Mutational analysis of a minibinder against an archaeal Toprim domain

The starting design was an 89-residue minibinder that rested its strands and loops against a Toprim domain-containing protein from Candidatus Woesearchaeota, whose sequence here may represent a single domain. All structures and binding effects described below were computed, and none was measured.

Target sequence: MVAVEDKVFVEDALMRLRDSGMLVIVEGPKDEVALRALGIERVVHLRGNLVLFSEQVAAVADEVALLTDLDAEGKKLYGQLSQHLSRNGVRVDNKFRNVLFRHSTLRQIEGMVGYLGRNATD

Starting design: HSRYRDGSEEEVLEFVEDKLENSSGGRWLKFPFEYKGFLLGVKVSGYSVSYAALDANNFFKVELPGRDKEEALKAFKENLELVREAAAQ

The two are predicted to dock like this:
Amino acid sequence: MVAVEDKVFVEDALMRLRDSGMLVIVEGPKDEVALRALGIERVVHLRGNLVLFSEQVAAVADEVALLTDLDAEGKKLYGQLSQHLSRNGVRVDNKFRNVLFRHSTLRQIEGMVGYLGRNATD
Amino acid sequence: HSRYRDGSEEEVLEFVEDKLENSSGGRWLKFPFEYKGFLLGVKVSGYSVSYAALDANNFFKVELPGRDKEEALKAFKENLELVREAAAQ
Repeated sequence: MVAVEDKVFVEDALMRLRDSGMLVIVEGPKDEVALRALGIERVVHLRGNLVLFSEQVAAVADEVALLTDLDAEGKKLYGQLSQHLSRNGVRVDNKFRNVLFRHSTLRQIEGMVGYLGRNATD
Repeated sequence: HSRYRDGSEEEVLEFVEDKLENSSGGRWLKFPFEYKGFLLGVKVSGYSVSYAALDANNFFKVELPGRDKEEALKAFKENLELVREAAAQ
């Protein structure tokens, strides 16, 4: 059971991400659906070749939040994509991702709606 | 308080016109606003205008040659129809 203040920190960080208007990149379409349900309007999922995708993002954005899954494979993908984005001059913001690591047990981004809704009481 | 707000077509055209007049070097210049829910970038080299547009489901990158500013702006304005059509779906 995640502590109530942990969910408050996650909710606060989510609100800040939403209010920033920053483009959010996620792994797949289910992750995108989850973030849109939480009010993140500016979200895209990875598609195609990582090099080409990073170039496409770099044409329209200087800064992104990158939210791959938080398991071992998601961390590996994060490193690869972050490197390609940075090479193209795109800054990768990790503030929300760090809050998820510090204050949640979430492993799959697509589960975030259920995760936040499970703060059932009080 | 959103970093990106929706811009009008007029604001998009004014941004491109400003860059045609005041930029060189061919790097992607990012719009400080969205258009029809798309993030936009423009790259100007002489009177050639390339633009990129990205939303959740679409990516467009188009190169538009031009011989002068008026021709470049006209071509760009006409090509924005791709973005309007995608946004209407």

Much of the interface lay along the target helix carrying Q56 to V60 and the loop after it. Binder F59 lay against target Q56, binder W28 against target A59, and binder L54 against target V60. Binder L39 met V60 too, along with target L23 and R42. Binder K30 stretched along target A59 to D62, hydrogen-bonding to the backbone of A58 and forming a salt bridge with D62. Binder E34 paired with target R42, and the backbone of binder A56 hydrogen-bonded to target R47. Each round mutated the working design, meaning the best binder so far, and was judged against it.

Round 1. The L54I mutant was predicted to bind less avidly than the starting design. On the binder's second strand, isoleucine kept leucine's contact with target V60 and also reached V44, so lost contacts did not explain the result. Isoleucine branches closer to the backbone, and that shape may have fitted less comfortably. Leucine was retained.

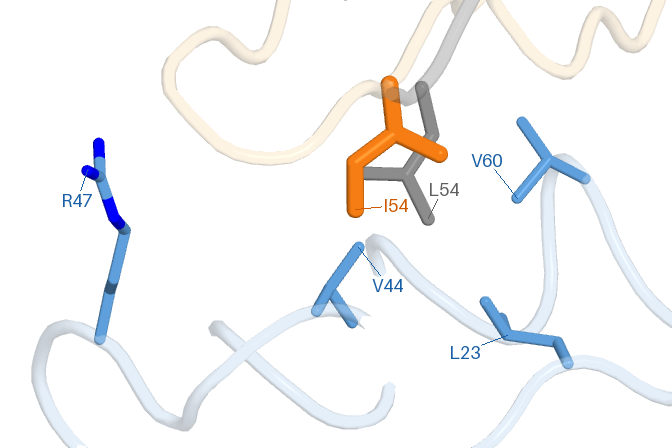
L54I is shown with target L23, V44, R47 and V60; in the close-ups, the old side chain is gray, the new one orange and target residues blue. Here and below, any dashes link polar atoms that lie close in one sampled model; the description keeps to bonds found in a majority of the models.

Round 2. S2A+K30E left a much weaker binder in the model and was discarded. Glutamate in the binder's loop lost all of K30's steady contacts, including the bonds to target A58 and D62, plausibly because it set a negative charge near an aspartate. Binder A2 only grazed target S20, where serine had made no lasting contact. Binder Y4 gained packing and a backbone-directed hydrogen bond at target V60, evidently without compensating.

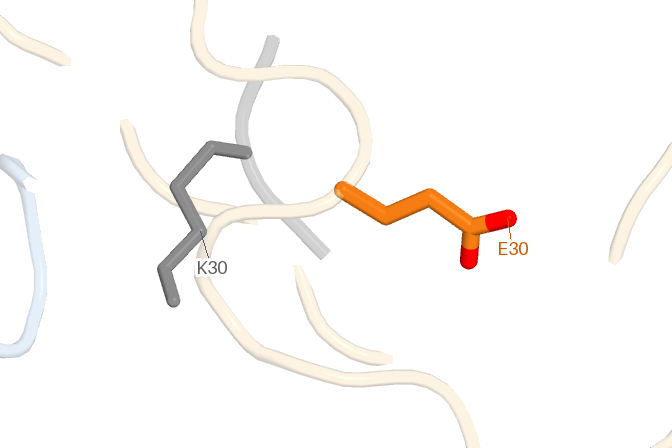
K30E is shown with the old binder laid onto the new pose and no target residue close enough to draw.

Round 3. For K30L+F59L, predicted binding was greatly weakened, and neither mutation was kept. Binder L30 still lay along target V60, A61 and D62, but a hydrocarbon side chain could supply neither the hydrogen bond nor the salt bridge. On the third strand, binder L59 kept target Q56 and added F53, while binder A52 gained target A59. The missing polar bonds were a likely cause, although removal of the aromatic ring may have contributed.

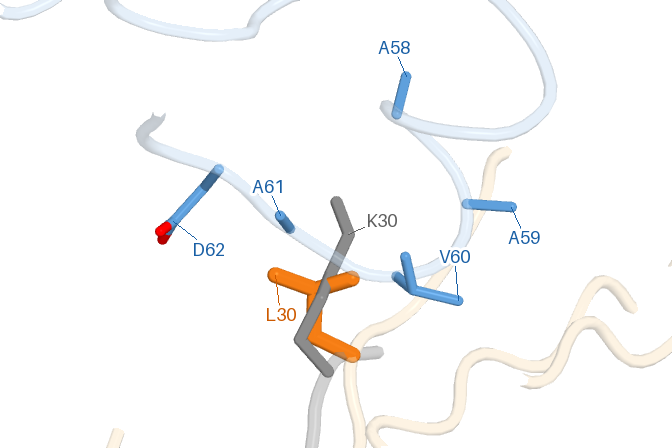
K30L is shown with target A58, A59, V60, A61 and D62.

Round 4. With L39E+A52L, affinity was expected to fall sharply, and the pair was rejected. The model could not place this binder reliably, so its contacts were unknown. Binder L39, on the first strand, had sat against target L23, R42 and V60, a largely nonpolar setting where a carboxylate would be costly to bury. Binder A52, on the second, had just brushed target A59 and V60, and leucine may have crowded them.

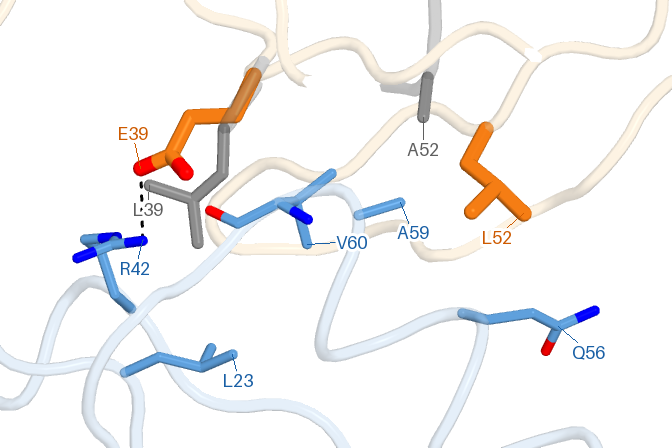
L39E and A52L are shown with target L23, R42, Q56, A59 and V60.

Round 5. Judged against the working design, F33L+E34Q conferred improved predicted binding, and both loop mutations were carried forward. Binder Q34 still lay against target R42, with a hydrogen bond replacing glutamate's salt bridge. Binder position 33 had no steady target contact as either residue. A negative charge thus seemed unnecessary beside R42, though the gain could not be assigned to one mutation.

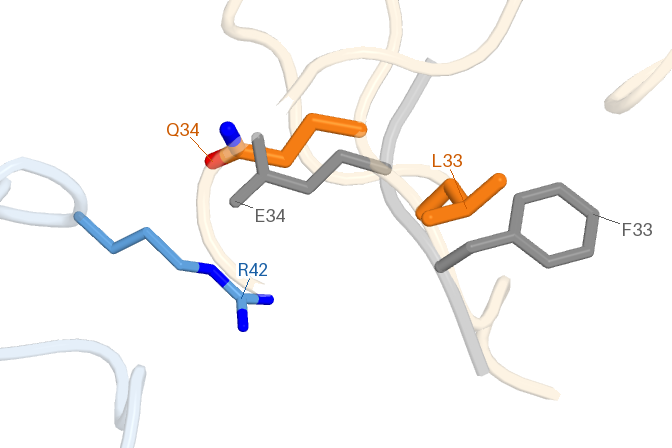
E34Q and F33L are shown with target R42.

Round 6. The Q34V change hurt predicted binding severely, so glutamine stayed. Binder Q34 had both hydrogen-bonded to and rested against target R42, whereas the shorter, nonpolar valine scarcely reached it. In this particular model, valine appeared to give up a polar bond without gaining packing in return.

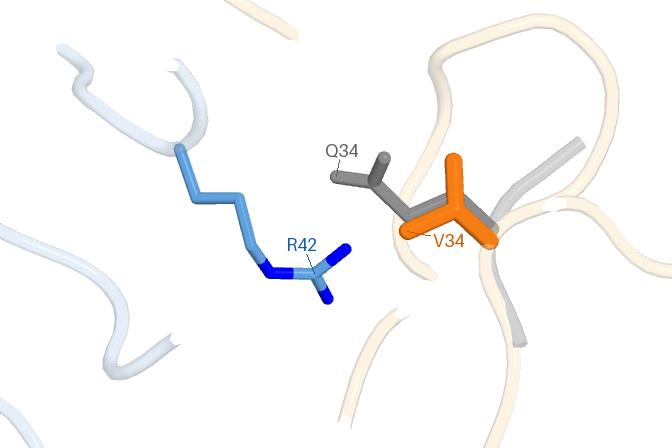
Q34V is shown with target R42.

Round 7. The Y47N mutant was expected to bind about as well as the working design, which remained unchanged. Neither tyrosine nor asparagine at this binder loop position touched the target consistently, in keeping with the tolerance of a much smaller side chain.

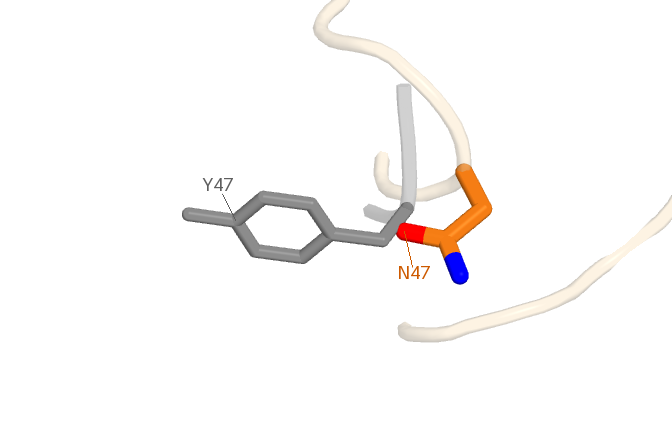
Y47N is shown with no target residue close enough to draw.

Round 8. R3H+A56L gave a far weaker binder by prediction and was dropped. Near the binder's N-terminus, R3 had formed a salt bridge with target D19, which the shorter, mostly neutral histidine lost. Binder loop residue A56 had lightly touched target E32, R36, V43 to H45 and R47, while leucine settled against R36. Either the lost charge pair or the added bulk could have been responsible.

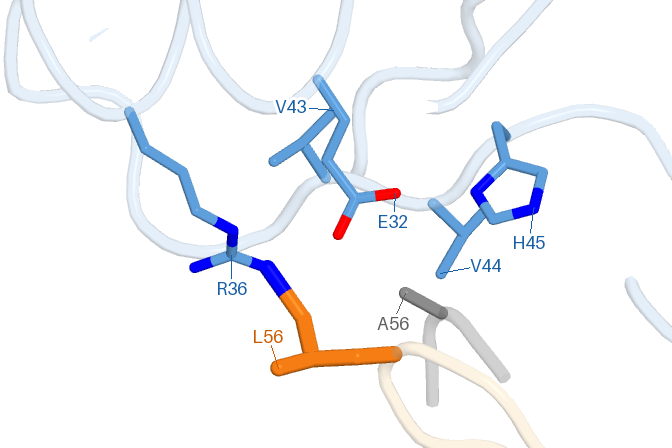
A56L is shown with target E32, R36, V43, V44 and H45.

Round 9. For G46K+N79L, the computed binding improved, and this variant became the working design. Neither binder position 46, in a loop, nor 79, in the second helix, contacted the target steadily before or after, so the contacts offered no explanation. Leucine favors helices more than asparagine does and might have steadied the fold, but neither mutation was tested alone.

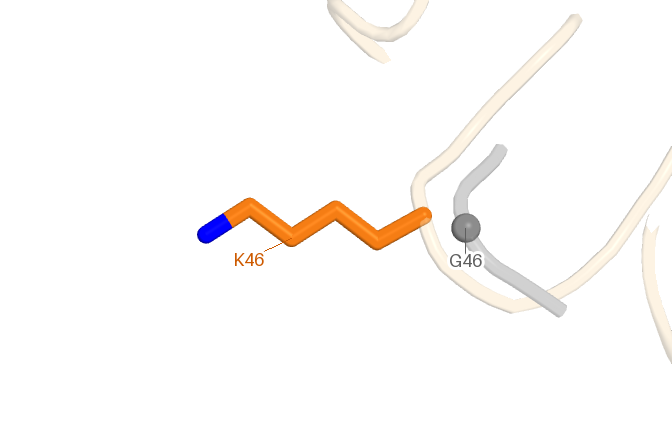
G46K is shown with no target residue close enough to draw.

Round 10. With W28Y+D55V, affinity was predicted to decrease greatly, and the working design stood. Binder Y28 lost tryptophan's loop contact with target A59, and binder V55, on the second strand, lost the backbone hydrogen bond to target R47. The binder also shifted: its L54 moved from target V57 and V60 to L23 and V44, its Y4 left R42, and its A52 met A59. The smaller ring, an altered backbone preference, or both may have unseated it.

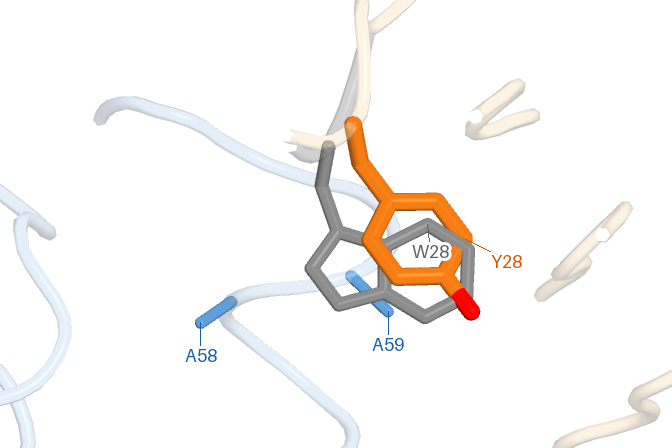
W28Y is shown with target A58 and A59.

Round 11. Against the working design, K30Q+N57Q conferred diminished binding in the model and was not adopted. Binder Q30 stayed against target V60 and A61 but lost the bonds to A58 and D62, suggesting that a neutral amide could not replace lysine's charged tip. Binder loop position 57 remained peripheral, skimming target H45 and R47 as asparagine and only R47 as glutamine.

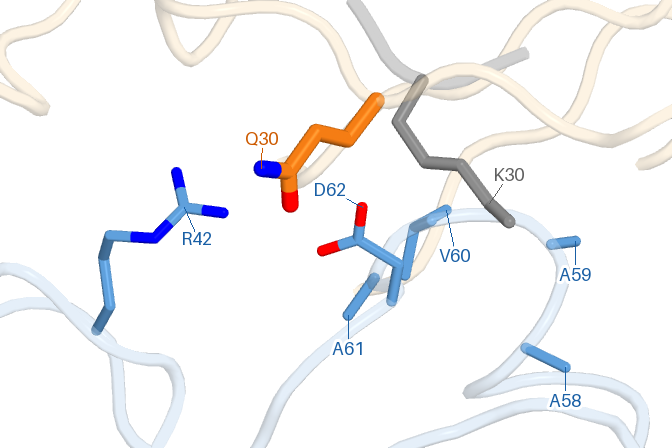
K30Q is shown with target R42, A58, A59, V60, A61 and D62.

Round 12. The K30R+L54V change was very damaging to predicted binding and was set aside. No dependable binding arrangement emerged. Arginine preserved the charge that binder K30 had offered target D62, but its broad tip may not have suited the neighboring A58 backbone. Valine shortened binder L54, which had covered target V57 and V60, and branched early like isoleucine. The two effects could not be separated.

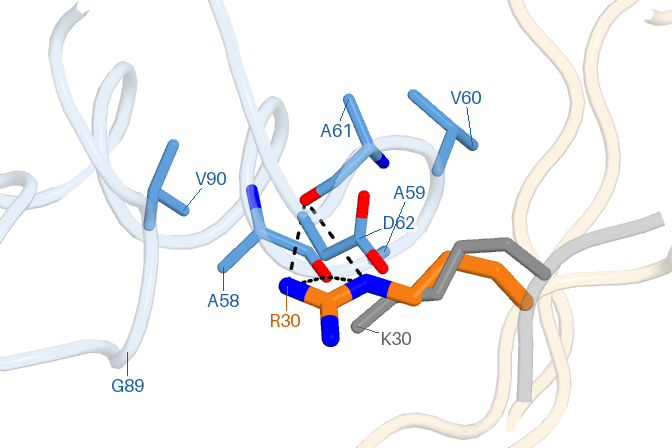
K30R is shown with target A58, A59, V60, A61, D62, G89 and V90.

Round 13. The Q34G+F59L mutant was predicted to bind far less avidly, and it went no further. Binder Q34 by now made only glancing contact with target R42, as did glycine, and binder L59 met target Q56 as phenylalanine had. Binder D6 even gained a salt bridge to R42, and binder K30 reached target A59. These contacts did not account for the decline, though glycine may have loosened the loop and leucine lacked phenylalanine's broad face.

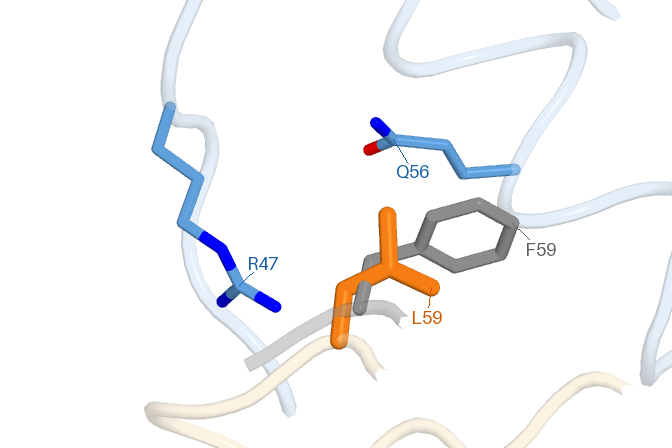
F59L is shown with target R47 and Q56.

Round 14. L54Q+D55E left the binder much weaker by computation, and both original residues were kept. Binder Q54 retained target V60 but lost V57. The backbone hydrogen bonds from binder positions 55, 56 and 58 to target R47 all disappeared, while binder W28 gained target A58. A polar residue against the valines, or a longer acid beside it, probably disturbed the turn that held R47.

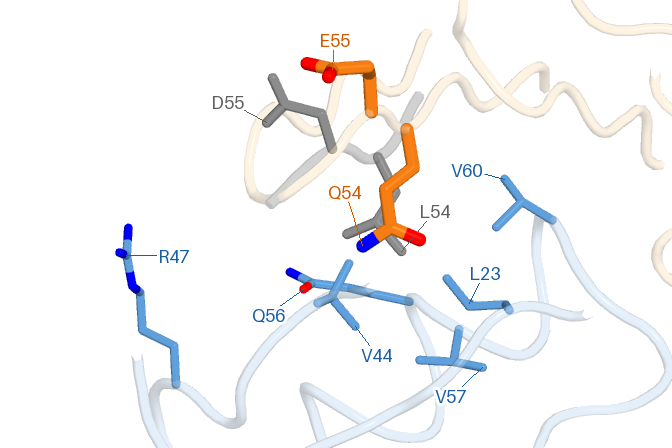
L54Q and D55E are shown with target L23, V44, R47, Q56, V57 and V60.

Round 15. For Y4I+W28M, modelled binding was greatly weakened, and the pair was discarded. In the binder's N-terminal loop, I4 kept target R42 but lost G21. Binder M28 spread along target A59 to D62, where tryptophan had met only A59. The binder shifted, bringing its A52 and F59 onto A59, while its K30 lost A58, V60 and A61. The flexible methionine may have intruded on the lysine's site.

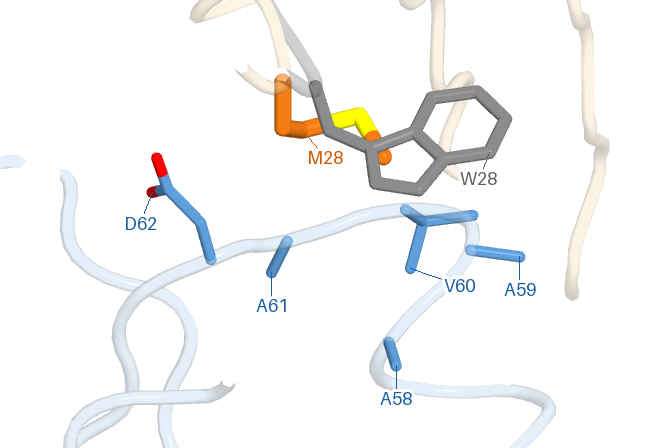
W28M is shown with target A58, A59, V60, A61 and D62, the old binder being laid onto the new pose.

Round 16. With W28V+G41I, affinity was expected to drop steeply, and neither mutation was adopted. The binder's placement was too uncertain to read contacts from. Valine removed the large ring that binder W28 had laid on target A59. Isoleucine added bulk on the first strand, where binder G41 had narrowly met target A59 and V60, and may have obstructed their approach.

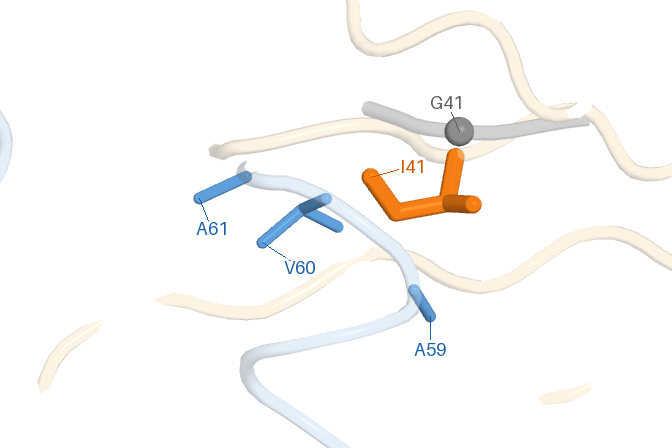
G41I is shown with target A59, V60 and A61, the variant being laid onto the earlier design's pose.

Round 17. Judged against the working design, L54N conferred greatly diminished predicted binding, so leucine remained. Binder N54 kept target V60 and made hydrogen bonds to target R47 and the backbone of Q56, but lost V57. As a lone mutation, it suggested that new polar bonds could not repay the loss of leucine's nonpolar fit against the valines.

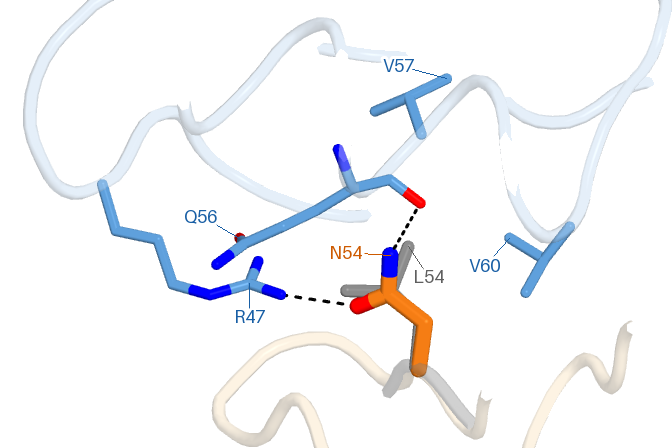
L54N is shown with target R47, Q56, V57 and V60.

Round 18. The Q34V change helped predicted binding and was carried forward. Binder V34 rested against target R42, which glutamine had only brushed. Binder R3 gained target G21 and a salt bridge with E63, while binder Y4 left G21. The same mutation had fared far worse in round 6, before G46K+N79L, when glutamine still hydrogen-bonded to R42. Its value therefore seemed to depend on the surrounding design, although variation between predictions could also have contributed.

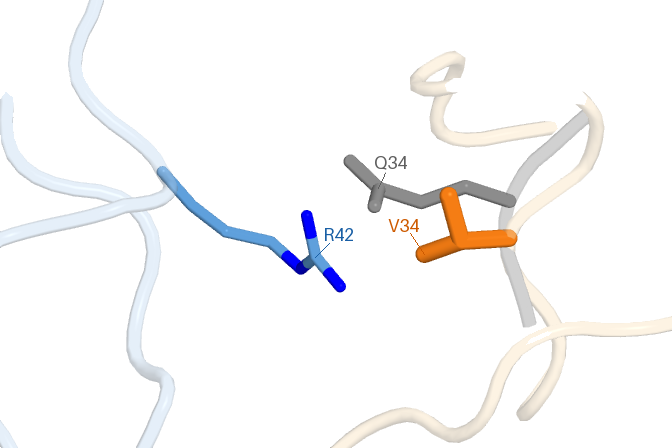
Q34V is shown with target R42.

The best design overall came from round 18 and carried F33L+E34V+G46K+N79L relative to the start. It was predicted to bind far better than the starting design, with a confidently modelled interface.

Final design: HSRYRDGSEEEVLEFVEDKLENSSGGRWLKFPLVYKGFLLGVKVSKYSVSYAALDANNFFKVELPGRDKEEALKAFKELLELVREAAAQ

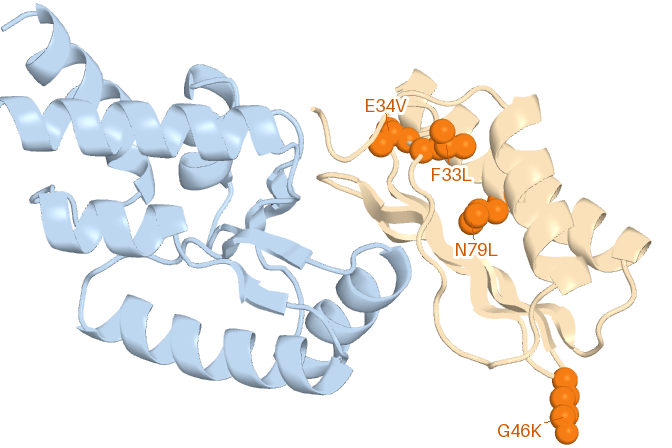
The whole final complex is shown with the target pale blue, the binder pale orange and the side chains that differ from the start as orange spheres.

Taken together, the predictions favored a binder with nonpolar cover for the target's helix and polar bonds around its edges. They favored leucine at binder positions 39 and 54, over target L23, V57 and V60, and lysine at 30, linking the target's A58 backbone to D62. Tryptophan at binder 28 and phenylalanine at 59 appeared to suit target A59 and Q56, although their replacements were always accompanied by another mutation. The final model also held target R47 through the backbone of binder D55, A56 and N58, and engaged target S20, G21 and E63 through binder R3. Target R42 needed no acidic partner: glutamine or valine at binder 34 served, depending on context. The predictions argued against polar or early-branching residues at binder 54 and against replacing K30. With less certainty, they also disfavored a charge at binder 39 and added bulk at 41, 52 or 56.